# Side-chain replacements in a nanobody against glycine cleavage system H protein

A lone histidine, the only one in this betaproteobacterial glycine cleavage system H protein, sits on a strand within a site of leucines and charged residues. The binder is a 114-residue nanobody. All structures and binding changes are computed, not measured in the lab.

Target: MSTPNTLIYTPEHLWIKPIGENIYEIGITDYAQNLLGDIVFVELPVLQSQISKNIAFGVVESVKTASDLIGPLNGEVIEINPNIQKSPELINDKPYENWICKISSQDDMENKELFLDASRYDELTR

Starting nanobody: QVQLQESGGGLVQAGGSLRLSCAASGSDFSNALMGWYRQAPGKQREFVAISGRVATYYAGSVKGRFTISRDNAKNTVYLQMNSLEPEDTAVYYCNVIPGMTRYWGQGTQVTVSA

Predicted starting complex, target first:
Amino acid sequence: MSTPNTLIYTPEHLWIKPIGENIYEIGITDYAQNLLGDIVFVELPVLQSQISKNIAFGVVESVKTASDLIGPLNGEVIEINPNIQKSPELINDKPYENWICKISSQDDMENKELFLDASRYDELTR
Amino acid sequence: QVQLQESGGGLVQAGGSLRLSCAASGSDFSNALMGWYRQAPGKQREFVAISGRVATYYAGSVKGRFTISRDNAKNTVYLQMNSLEPEDTAVYYCNVIPGMTRYWGQGTQVTVSA
């Protein structure tokens, strides 16, 4: 599966999609879903909860392992994808269509943290 | 669990060199991203360098002077720092991501005197 050029990526294997003024969709990359294997459960953040950059905000469990979901931005959870709670395997099938949450964030994406475009993300995960 | 041990920091004159090491244990690191961040006094922690299995990336301020490398048999990442400047003075933190979880070392001090 090709890595979409319109998304922003983190070293913790999340993708970020800007979808409005200070609103972002967050999901798990195709690379990460392959590392995890068959996903059986996603512990989603509670609506209105705060996510902090570099702090775990959820958990993804597969048949092989469980991993923390590490906050990509500071912000507030404004929407949770109910499809993922019911059918977490959708992430394995179409990871870039199946966002896990939407957040509202005032963070400056030009911060001194590492954010990756598709090309750099592909090269680091090759 | 995951443990990181940094070494190689110290005091050096401008123009000098240092080599930092970070040995990782307690997980499978075969697909890990490994790297270095630094934090100068009064500043935010900032990205320095990161290595995948093949590719490497550097912050603009260190590109051409610093080289990241790995010894996968020892689960160890290195940062060779050449042509050091006083502005490189900081605590350098090892950073390792063996899956989706990020782990930090305790930091090693690098001081570059004029």

Numbering is sequential along each chain and follows no antibody scheme. Initially, the nanobody's CDR3 loop reaches target H13 and its surroundings, CDR2 meets the helix bearing target R120, E123 and L124, and CDR1 touches target P11, L35 and L124. Each mutant is made from the running best and supersedes it only if predicted to bind better.

## CDR3 around target E12 and H13

M100L replaces a CDR3 methionine that rests against target H13, I28, A32, L36 and S67. The variant is predicted to bind far worse. It has no reliable pose, and branched leucine may fit poorly where flexible methionine reaches several residues.

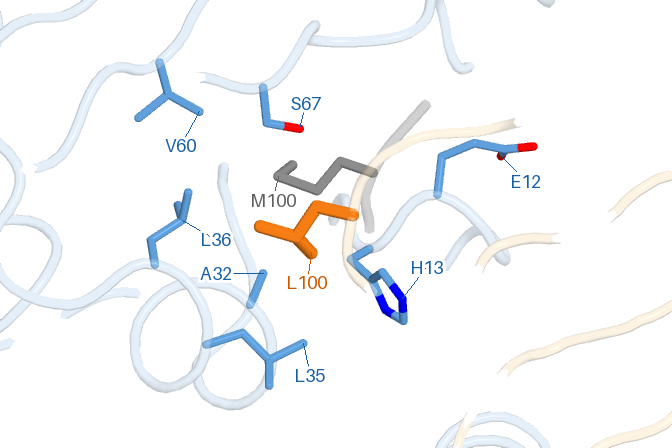
M100L is shown with the old side chain gray, the new one orange, and target residues including H13, A32, L36 and S67 blue. These views use one predicted model apiece and draw its polar contacts as dashes; the text follows the consensus of the predictions, so the two can differ.

M100D puts aspartate in place of the same methionine. Scoring suggests much poorer binding. The nanobody cannot be placed with confidence, plausibly because a short, charged side chain gives up water without matching these largely nonpolar surroundings.

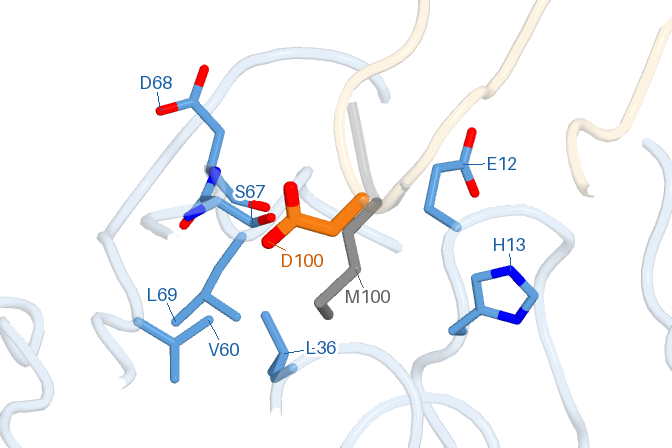
M100D is laid onto the earlier pose near target H13, L36 and S67.

R102T removes a CDR3 arginine that forms salt bridges with target E12 and E113. According to the prediction, the variant binds better than the running best, and R102T is carried forward. Threonine only grazes target E12 and I70, but binder T101 gains a hydrogen bond to target S67. The smaller residue may let the loop settle in a way that outweighs the lost salt bridges.

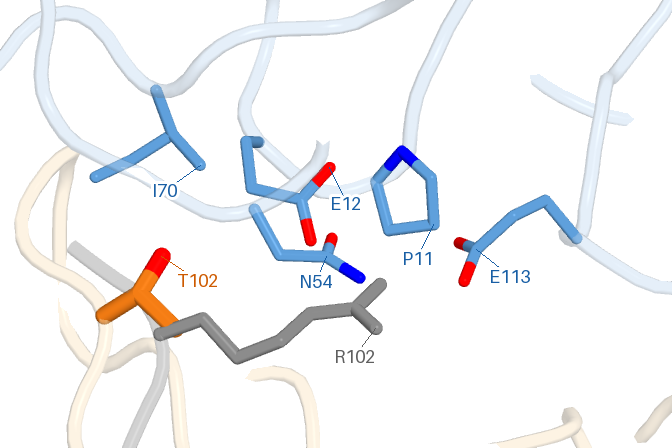
R102T is shown with target E12, I70 and E113.

## CDR2 against the C-terminal helix

G52S adds a side chain to a CDR2 glycine that just brushes target L124. Introduced into the running best, it produces a large predicted loss in binding. Serine makes fuller contact with L124, so the contacts do not explain the loss. The loop may need glycine's backbone freedom.

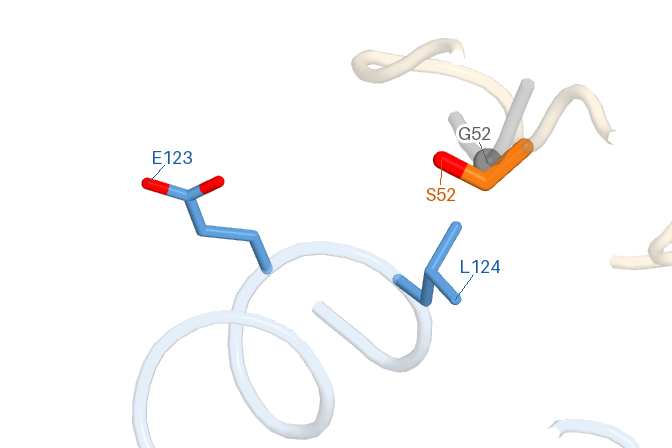
G52S is shown with target E123 and L124.

A55Y enlarges a CDR2 alanine that lies against target E123. The variant is expected to bind far worse. No dependable pose emerges, and the ring may be too bulky for this spot.

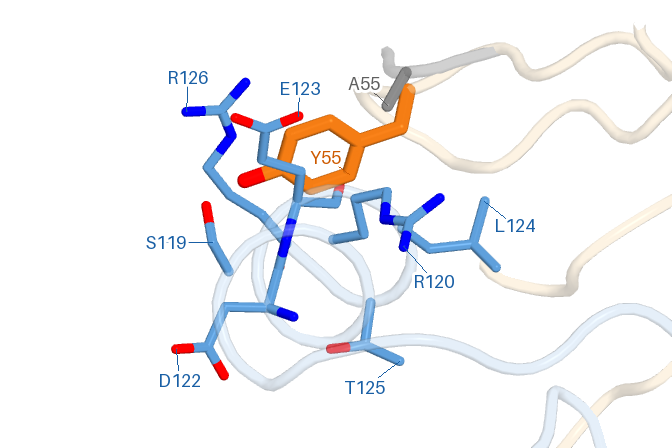
A55Y is laid onto the earlier pose near target R120, E123 and L124.

## CDR3 between target L36 and S67

M100P replaces the methionine, which in the running best touches target A32, L36 and S67. Scoring suggests poorer binding. Proline contacts target L35, L36 and S67 and makes a backbone hydrogen bond to S67. However, binder I97 loses contact with target E12, and binder T101 loses its bond to S67, suggesting that the rigid ring disturbs its neighbours.

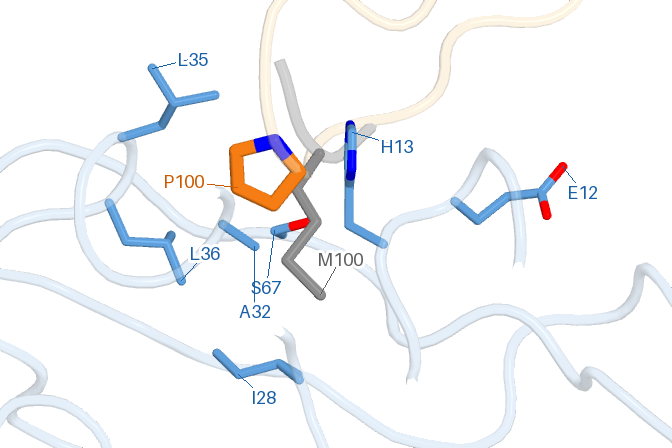
M100P is shown with target A32, L35, L36 and S67.

M100D removes the same methionine, now with R102T present. According to the prediction, the variant binds far worse than the running best. Its placement is again uncertain, consistent with a pocket that is unsuited to aspartate in either background.

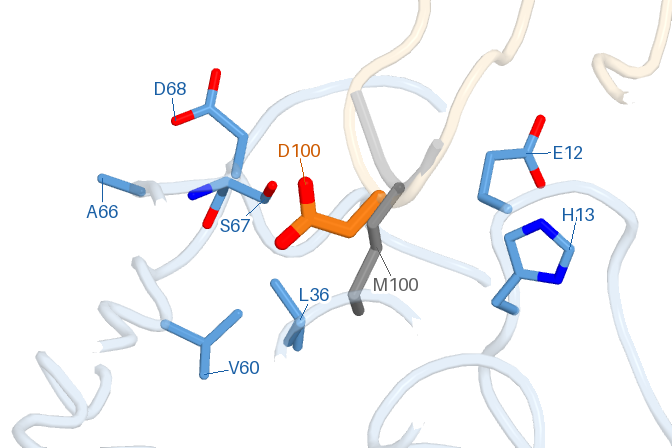
M100D is laid onto the earlier pose beside target H13, L36 and S67.

## CDR2 and CDR1 around target L124

A55K puts lysine in place of the alanine touching target E123. Introduced into the running best, it produces a large computed loss in binding. Lysine still touches E123 but forms no salt bridge, so its charge apparently offers little to offset its size.

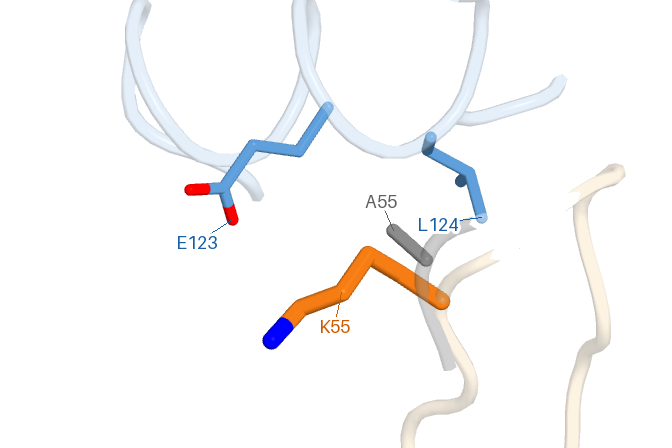
A55K is shown with target E123 and L124.

Y57N replaces a CDR2 tyrosine that lies on target R120 and L124 and hydrogen-bonds to target E123. The variant is predicted to bind far worse. No trustworthy pose results. Short, polar asparagine probably covers the nonpolar part of this helix poorly.

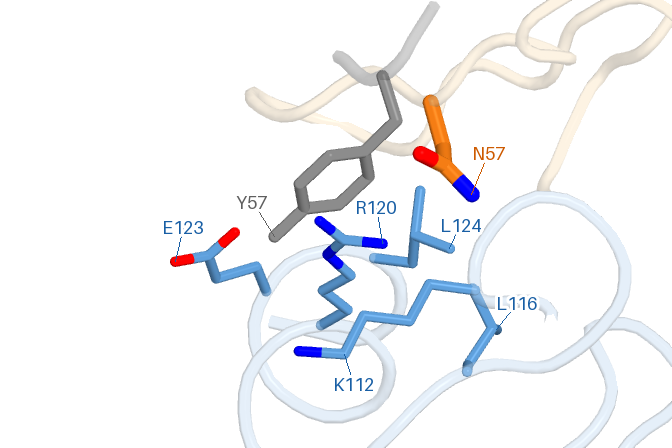
Y57N is shown with target R120, E123 and L124.

G52M places methionine at the glycine that skims target L124. Scoring suggests much poorer binding. The pose is unresolved, but similar losses with small serine and long methionine imply a need for glycine's flexibility or minimal size.

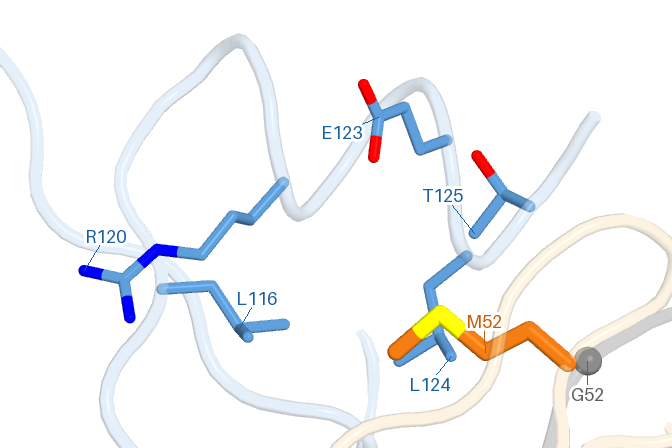
G52M is laid onto the earlier pose near target E123 and L124.

A55L exchanges the alanine beside target E123 for leucine. According to the prediction, the variant binds far worse than the running best. It has no reliable placement. Aromatic, charged and aliphatic replacements all fare badly here, which points to limited room.

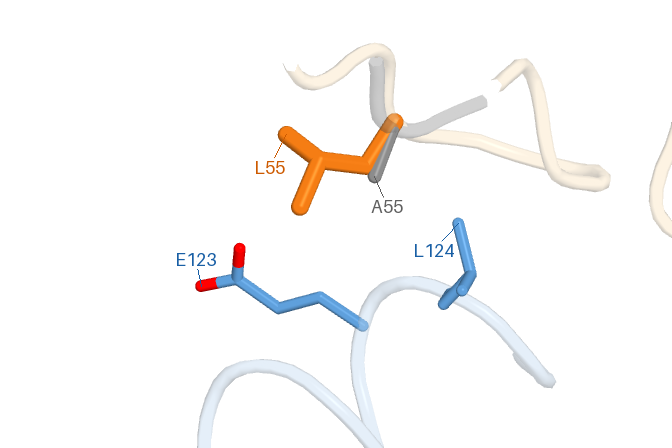
A55L is laid onto the earlier pose beside target E123 and L124.

L33Y changes a CDR1 leucine that touches both P11 and L124 of the target. Introduced into the running best, it produces a large modelled loss in binding. No clear pose is found, and the larger ring may crowd this hydrophobic patch.

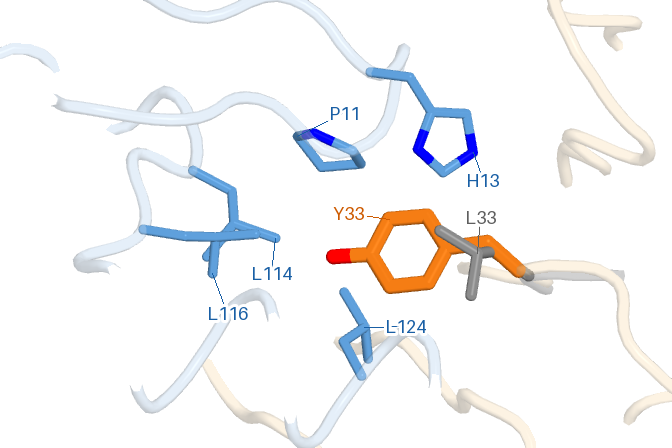
L33Y is laid onto the earlier pose near target P11, H13 and L124.

A55P substitutes proline for the alanine against target E123. The variant is expected to bind far worse. Proline touches target L124 as well as E123, so contacts alone do not account for the result. Its ring may add unwanted bulk or restrict the CDR2 backbone.

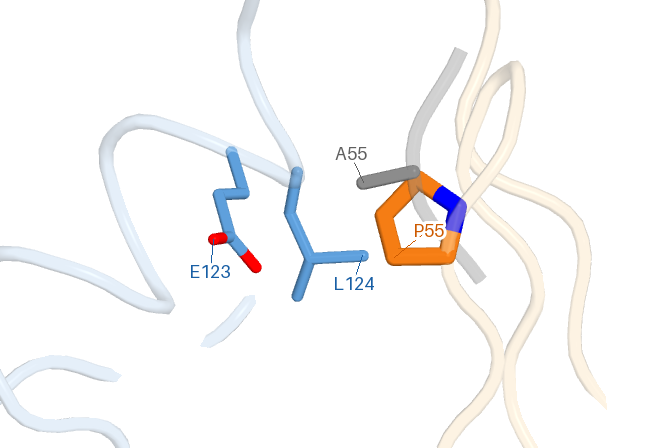
A55P is shown with target E123 and L124.

I50S replaces a CDR2 isoleucine nestled against target P11, L114 and L124. Scoring suggests much poorer binding. The complex has no dependable arrangement, probably because small, polar serine cannot fill the space among these nonpolar residues.

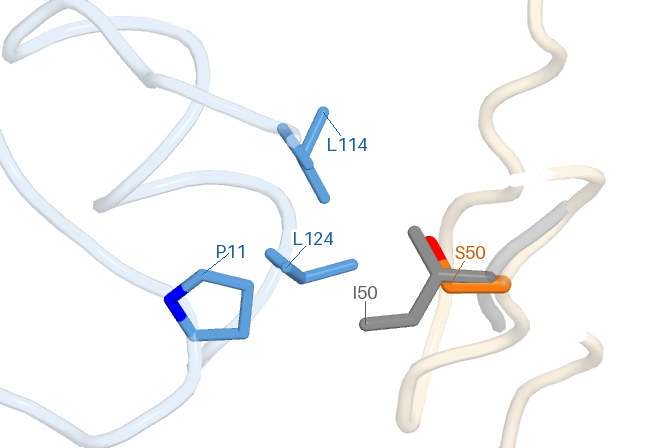
I50S is laid onto the earlier pose near target P11, L114 and L124.

Y57L replaces the tyrosine that covers target R120 and L124 and hydrogen-bonds to target E123. According to the prediction, the variant binds better than the running best, and Y57L is kept alongside R102T. Leucine retains the R120 and L124 contacts without the hydrogen bond. Taken with Y57N, this suggests that nonpolar coverage matters more than that bond.

Changes elsewhere may also contribute. Binder N31 and L33 gain contacts with target L35 and H13, respectively. Binder T101 shifts its hydrogen bond from target S67 to the backbone of target D68, and binder G99 loses its backbone hydrogen bond to H13.

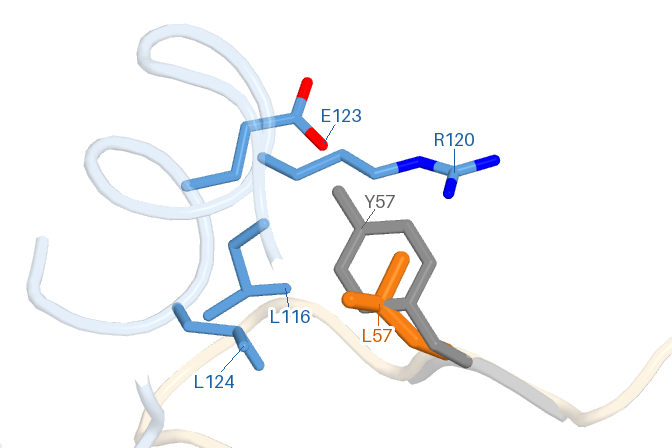
Y57L is shown with target R120, E123 and L124.

## CDR3 beside target L35 and L36

G99L adds a side chain to a CDR3 glycine that now only grazes target H13. Introduced into the running best, it produces a predicted gain in binding and is retained. Leucine lies against target L35 and L36, and the backbone hydrogen bond to H13 returns, although binder L33 loses its H13 contact. The gain plausibly comes from covering the two leucines while anchoring the loop.

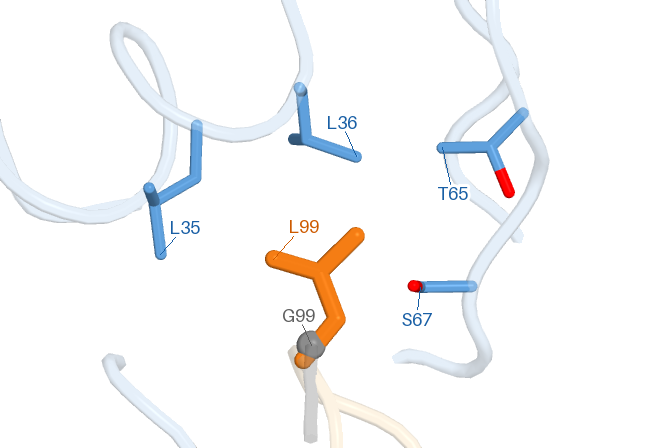
G99L is shown with target L35, L36, T65 and S67.

## The whole interface

The overall best design is R102T+Y57L+G99L. It is predicted to bind far better than the starting nanobody, and its interface is modelled with confidence.

Final nanobody: QVQLQESGGGLVQAGGSLRLSCAASGSDFSNALMGWYRQAPGKQREFVAISGRVATLYAGSVKGRFTISRDNAKNTVYLQMNSLEPEDTAVYYCNVIPLMTTYWGQGTQVTVSA

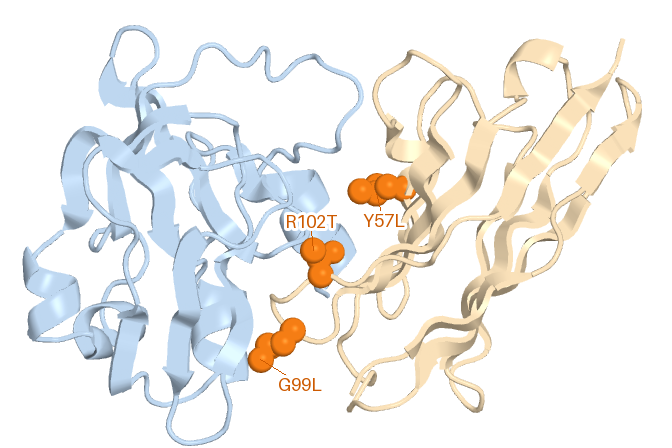
The final complex is shown with the target pale blue, the binder pale orange and the R102T+Y57L+G99L side chains as orange spheres.

The predictions favor nonpolar side chains of well-matched size on two target patches. On one, binder L33, I50 and L57 together cover target P11, L114, R120 and L124. On the other, binder L99 covers target L35 and L36, while binder M100 reaches target H13, I28, A32 and S67. Hydrogen bonds involving backbone atoms join binder F47, L99 and T101 to target K112, H13 and D68, respectively.

Small residues are favored beside these patches, with glycine at binder position 52, alanine at 55, and threonine over a salt-bridging arginine at 102. The predictions argue against enlarging positions 52 or 55, putting tyrosine at 33, placing short polar residues at 50 or 57, and exchanging M100 for leucine, proline or aspartate.